Designing a minibinder against a bacterial GIY-YIG domain-containing protein

We begin with a minibinder of 71 residues that rests two strands and its second helix against the target, a GIY-YIG domain-containing protein from bacteria.

Target sequence: MGFTYVYVLVSGRDGKFYVGQTNDLRRRLRQHQSGMNRSTAGRLPVMLVFYEAYLSKGDALRRERYFKTTKGKVTLRAMLADYLKSGTVRN

Starting design: MKEEELRELAEEVIAEFKKKNPNFKIYPLSVKMKPDGEVGVSIAADEDDSEKLVELAEKLRDAILKFLEKQ

Structure prediction before any mutation:
Amino acid sequence: MGFTYVYVLVSGRDGKFYVGQTNDLRRRLRQHQSGMNRSTAGRLPVMLVFYEAYLSKGDALRRERYFKTTKGKVTLRAMLADYLKSGTVRN
Amino acid sequence: MKEEELRELAEEVIAEFKKKNPNFKIYPLSVKMKPDGEVGVSIAADEDDSEKLVELAEKLRDAILKFLEKQ
């Protein structure tokens, strides 16, 4: 029994989100921050700003897929806007 | 009932973490800790606090899995 995480990074370079999933949040974050992840290597630095934890990998994958859509990104921005300081999240 | 106990446990872990990290601001959007898997925690941070968010996630994971093993 273990969690699958859907996580959201903000790029300090472009101010936009990156959405991913993993069963090991610490290792995955280290991979991103060290430049070993092809999807984010050109967008460093990145900061972890949000996660959801699921016991069901299927639920996590569906949630990740949703957050990657345009509508999902609008939802993330709205959801995080009240909790993140100005300038952390960009369009 | 089980969801309420999970919520209280999560809130206790978060409160303890805040005591130990008074300058680390976290804002839970949702603390739904169902065994079938919907959970949300969000963090606002002024500086590179990604490590602390991971630490909190790991503390929550350990506490919740321990609770579920006892059920």
């Amino acid at each position: 029994m273990g969690f699958t995480y859907v996580y959201v990074l903000v790029s300090g370079r472009d101010g936009k989100f990156y959405v991913g999933q993993t069963n090991d949040l610490r290792r995955r974050l280290r991979q991103h921050q060290s430049g070993m992840n092809r999807s984010t290597a050109g967008r460093l630095p990145v900061m972890l700003v949000f996660y959801e934890a699921y016991l069901s990998k299927g639920d996590a994958l569906r949630r990740e897929r949703y957050f990657k859509t345009t509508k999902g990104k609008v939802t993330l921005r709205a959801m995080l806007a009240d909790y993140l300081k100005s300038g952390t999240v960009r369009n | 009932m089980k969801e309420e106990e999970l919520r209280e446990l999560a809130e206790e872990v978060i409160a303890e973490f805040k005591k130990k990290n008074p300058n680390f601001k976290i804002y839970p959007l949702s603390v739904k800790m169902k065994p079938d898997g919907e959970v949300g925690v969000s963090i606002a941070a002024d500086e590179d606090d990604s490590e602390k968010l991971v630490e909190l996630a790991e503390k929550l994971r350990d506490a919740i899995l321990k609770f579920l093993e006892k059920q």

On the binder's first strand, Tyr27 and Leu29 meet target Tyr83, and on the second, Ser42 lies against target Phe50. The helix covers target Leu48, Val49 and Tyr51, offers two glutamates to target Arg26, and reaches target Phe3. All structures and outcomes here come from prediction, and none from measurement. Every substitution is in the binder, and each variant is built on the running best and compared with it.

We start with Glu51Tyr, replacing a helix residue that forms a salt bridge with target Arg26. It is predicted to be neutral. The tyrosine meets target Leu29 and hydrogen-bonds to target Gln33, while the binder's own Leu29 loses its packing, so gains and losses may cancel.

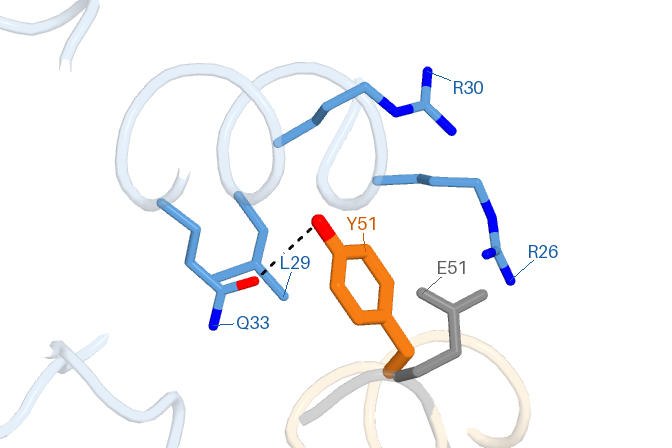
Glu51Tyr, with the old side chain in gray, the new in orange, and target Arg26, Leu29, Arg30 and Gln33 in blue. These views use one predicted model apiece and draw its polar contacts as dashes; the description keeps to bonds found in a majority of the models.

Ile43Val shortens a second-strand residue that only grazes target Val49. The variant ranks about the same. Valine makes a backbone hydrogen bond with that residue, and both branched side chains probably suit the strand.

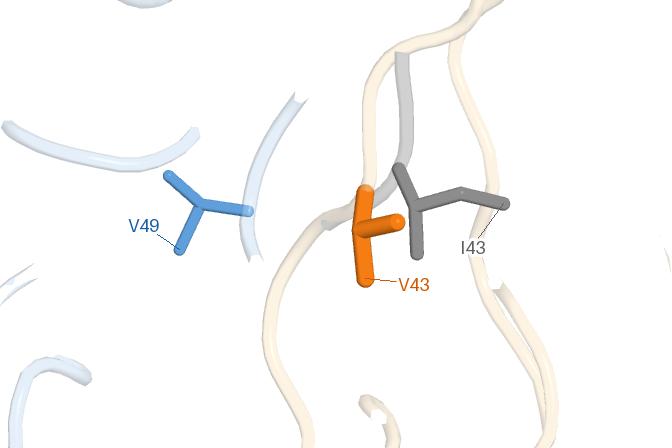
Ile43Val beside target Val49.

On the same strand, Glu38Ala removes a side chain in faint contact with target Ala53 and Tyr54. The ranking holds steady. Alanine just brushes target Asp59, suggesting that neither side chain contributes much here.

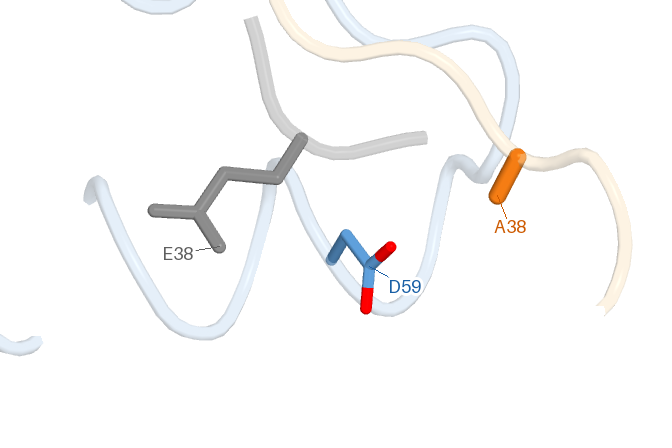
Glu38Ala near target Asp59, with the old binder laid onto the new pose.

Glu55Tyr and Glu58Asp come together on the helix, where Glu55 skims target Arg26 and Glu58 forms a salt bridge with it. The pair ranks worse. Tyrosine keeps the faint contact and aspartate keeps the bridge, so the contacts do not explain the drop.

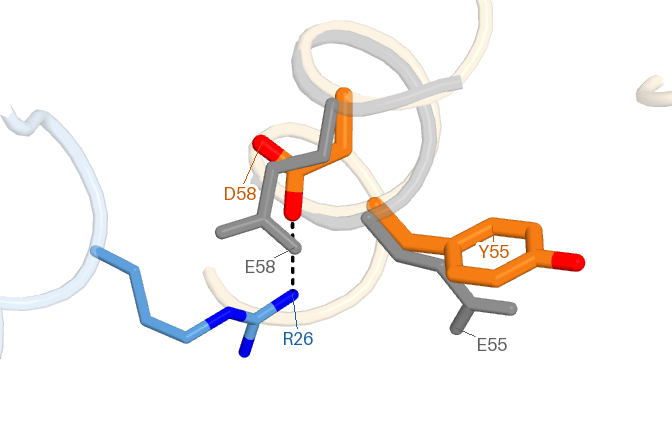
Glu55Tyr and Glu58Asp around target Arg26.

Next we pair Val41Ile, on the second strand, with Leu60Arg, on the helix. Both old residues lightly touch target Tyr51, and Val41 also grazes target Phe50. This is computed to be unfavorable. Ile41 now packs against target Phe50, while binder Leu29 loses that contact. Crowding or the new charge could be responsible, but we cannot separate them.

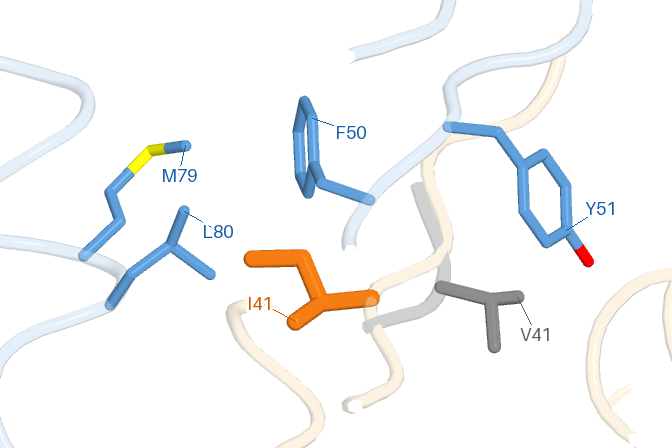
Val41Ile among target Phe50, Tyr51, Met79 and Leu80.

Gly40Thr adds a side chain to the second strand, where glycine scarcely reaches target Tyr51 and Glu52. The variant ranks better and becomes the running best. Threonine packs against target Tyr54, and binder Glu38 and Val39 gain contacts with target Leu55 and Phe3, respectively, although binder Leu29 leaves target Met79 and Tyr83. A beta-branched residue likely steadies the strand while covering surface that glycine cannot.

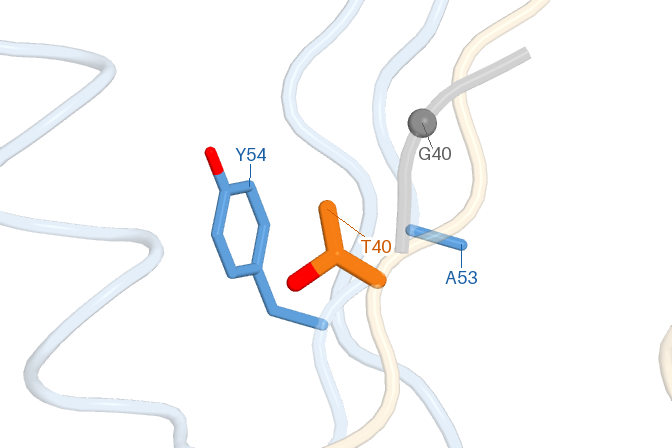
Gly40Thr by target Ala53 and Tyr54, with the old binder laid onto the new pose.

Now Pro28Phe is combined with Ile43Val. Pro28, on the first strand, has no lasting target contact, while Ile43 by now meets target Tyr51 through packing and a backbone hydrogen bond. The combination is predicted to be beneficial, and both substitutions are carried forward. Phe28 lies against target Phe50, and Val43 keeps the contacts of isoleucine. Aromatic packing or freeing the strand of proline may help, but Ile43Val was tried alone only in an earlier design, so the credit is uncertain.

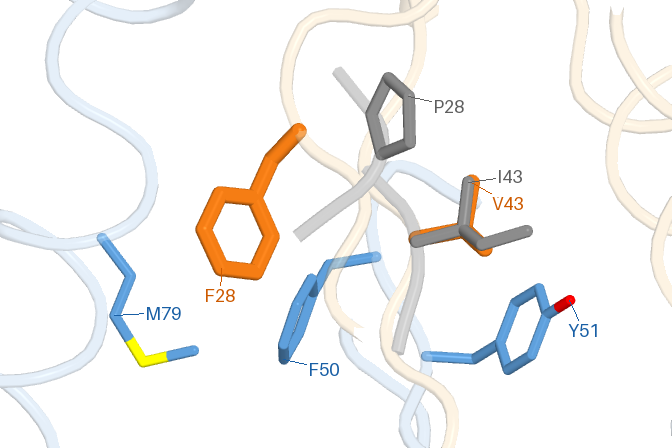
Pro28Phe and Ile43Val with target Phe50, Tyr51 and Met79.

Consider Tyr27His with Glu38Tyr. Tyr27 rests on target Tyr83, while Glu38 touches target Leu55, hydrogen-bonds to the backbone of target Ser56, and sits near the like charge of target Asp59. The predicted effect is neutral. His27 keeps the packing and adds a backbone hydrogen bond, and Tyr38 lies against target Leu55 and Ser56. Relief of repulsion may offset the hydrogen bond lost at position 38.

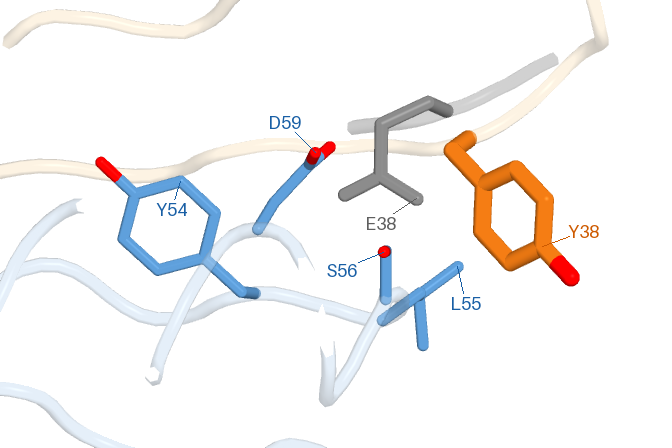
Glu38Tyr alongside target Tyr54, Leu55, Ser56 and Asp59.

Tyr27Lys, on its own, replaces the same ring against target Tyr83. It ranks level with the running best. Lysine also packs there and makes a backbone hydrogen bond, so an aromatic ring seems unnecessary.

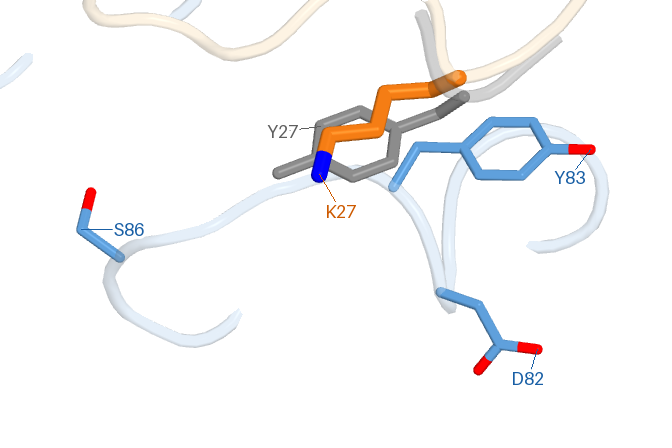
Tyr27Lys near target Asp82, Tyr83 and Ser86.

Ala57Leu enlarges a helix residue that sits against target Tyr51. It is predicted to be strongly deleterious. The binder can no longer be placed reliably, so there are no new contacts to read. Most likely the helix lies too close to the target to admit leucine.

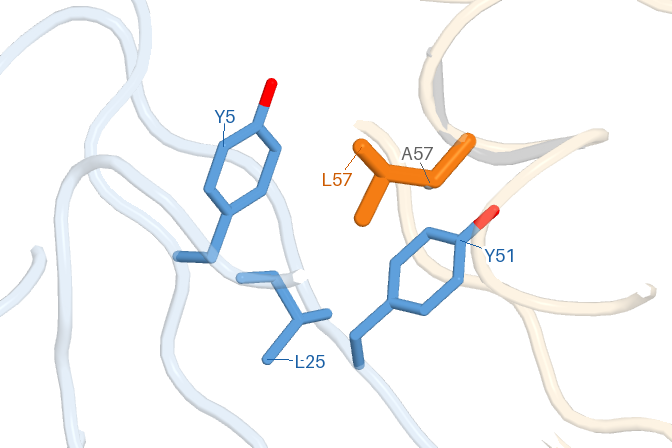
Ala57Leu with target Tyr5, Leu25 and Tyr51.

Ala45Leu makes the same exchange on the second strand, where the backbone pairs with target Val49. This variant is inferior by the score. The hydrogen bond disappears, and leucine only grazes target Val49 and Tyr83. Its bulk may pry the strands apart, outweighing contacts gained elsewhere.

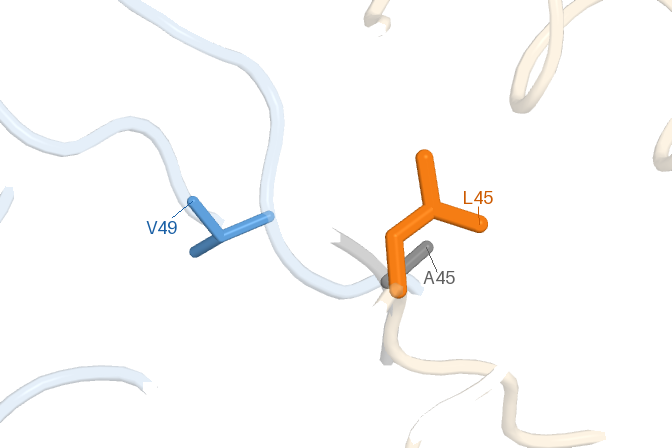
Ala45Leu next to target Val49.

Glu38Arg reverses the charge of the residue that meets target Leu55 and Ser56, close to target Asp59. It is predicted to destabilize the complex. Arginine does form a salt bridge with that aspartate, but it approaches target Arg62 and gives up the Leu55 packing and the Ser56 hydrogen bond. Since alanine and tyrosine are tolerated, the new repulsion is a plausible cause.

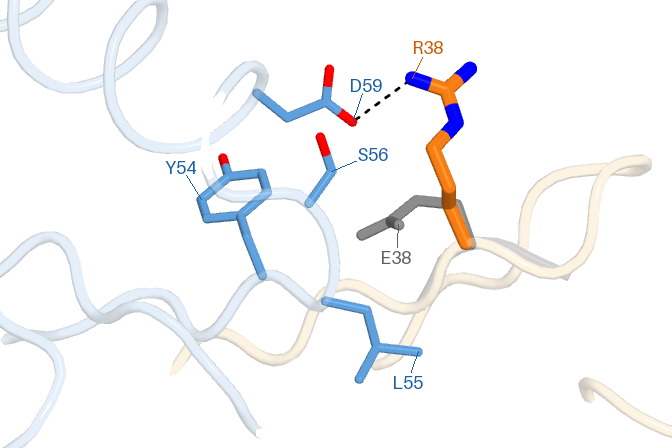
Glu38Arg facing target Tyr54, Leu55, Ser56 and Asp59.

One position along, Val39Ile extends a side chain lying against target Phe3 and Leu55. The ranking hardly moves. Isoleucine has the same partners, so valine probably fills the space well enough.

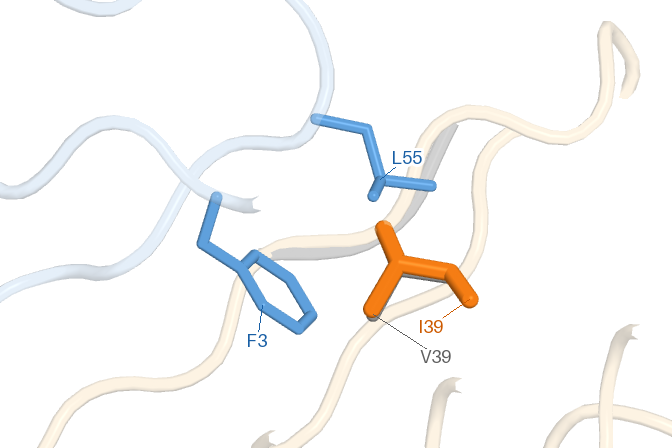
Val39Ile with target Phe3 and Leu55.

Back on the helix, we take Leu53Lys with Glu58Arg. Leu53 covers target Leu48, Val49 and Tyr51, and Glu58 pairs with target Arg26. The variant ranks far worse, with no dependable model of the complex. Burying a charge in a nonpolar patch could do this, as could facing arginine with arginine, and neither is tested alone.

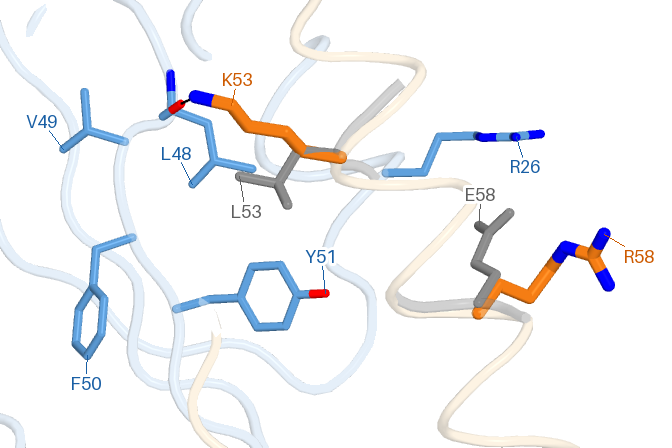
Leu53Lys and Glu58Arg with target Arg26, Leu48, Val49, Phe50 and Tyr51.

Thr40Ile revisits the strand residue resting on target Tyr54. It is computed to be favorable and joins the running best. Isoleucine keeps that partner, which binder Glu38 now touches too, while binder Lys34 loses a salt bridge with target Asp59. A more hydrophobic side chain, still beta-branched, probably suits the ring better.

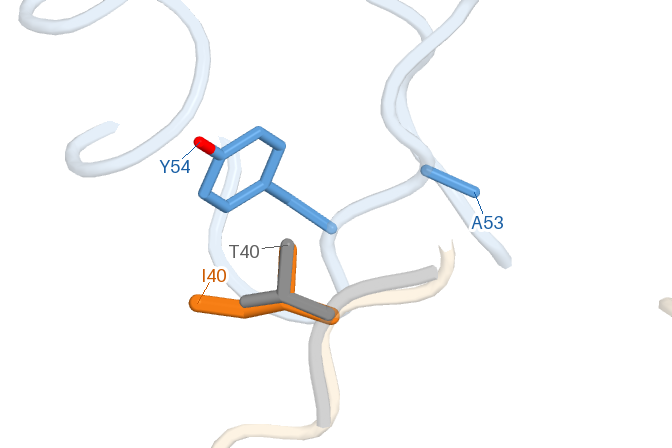
Thr40Ile beside target Ala53 and Tyr54.

Glu47Pro alters a loop residue that touches target Met47 and hydrogen-bonds to target Tyr83 and Thr88. The substitution is predicted to be neutral. Proline trades those bonds for packing against target Met47 and Val49, apparently an even exchange.

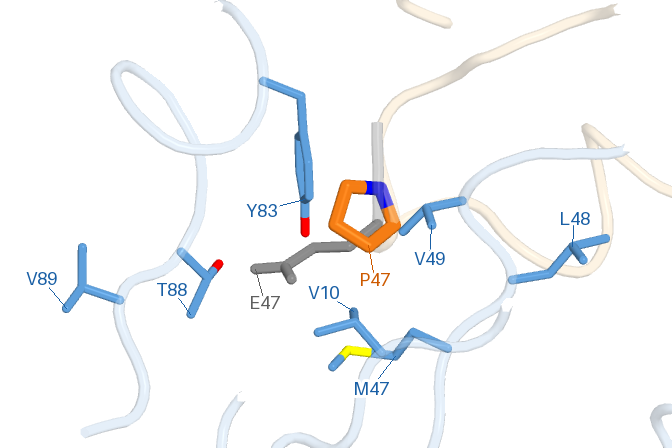
Glu47Pro among target residues including Met47, Val49, Tyr83 and Thr88.

Phe28Asp puts an acid in place of the first-strand ring that contacts target Phe50 and Met79. It ranks about the same. Aspartate lies against target Tyr83, and binder Ser42, Ala44 and Glu47 gain contacts. These may compensate, or the ring may never have been essential.

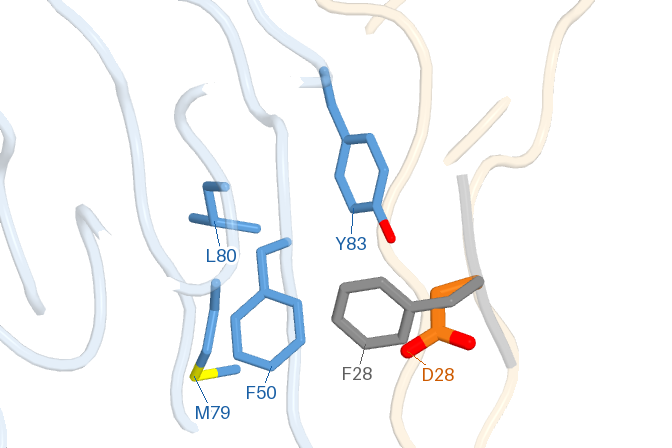
Phe28Asp with target Phe50, Met79, Leu80 and Tyr83.

The best design overall carries Pro28Phe, Gly40Ile (by way of threonine) and Ile43Val. It ranks far better than the start, and its interface is predicted with confidence.

Final design: MKEEELRELAEEVIAEFKKKNPNFKIYFLSVKMKPDGEVIVSVAADEDDSEKLVELAEKLRDAILKFLEKQ

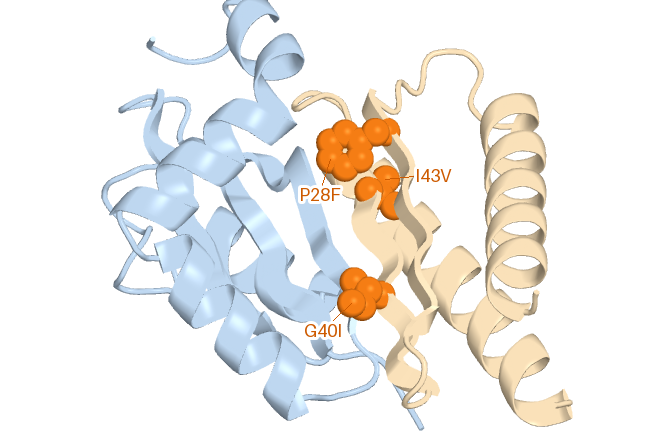
The final complex, with the target in pale blue, the binder in pale orange, and side chains that differ from the start as orange spheres.

So what does this target want? The predictions favor a binder strand whose backbone, at positions 39, 41, 43 and 45, pairs with target Leu55, Ala53, Tyr51 and Val49. The clearest preference is for a beta-branched, preferably hydrophobic residue at position 40, against target Tyr54. Valine and isoleucine both serve at 39 and 43, while 27, 28, 47 and 51 tolerate quite different side chains.

On the binder's helix, the favored design keeps nonpolar Leu53 and small Ala57 against target Tyr51, Glu58 opposite target Arg26, and Arg61, Ile64 and Leu65 around target Phe3. The predictions argue against bulk at 45 and especially at 57, and against arginine at 38. They also disfavor Glu55Tyr with Glu58Asp, Val41Ile with Leu60Arg, and most strongly Leu53Lys with Glu58Arg, though these are judged only as pairs.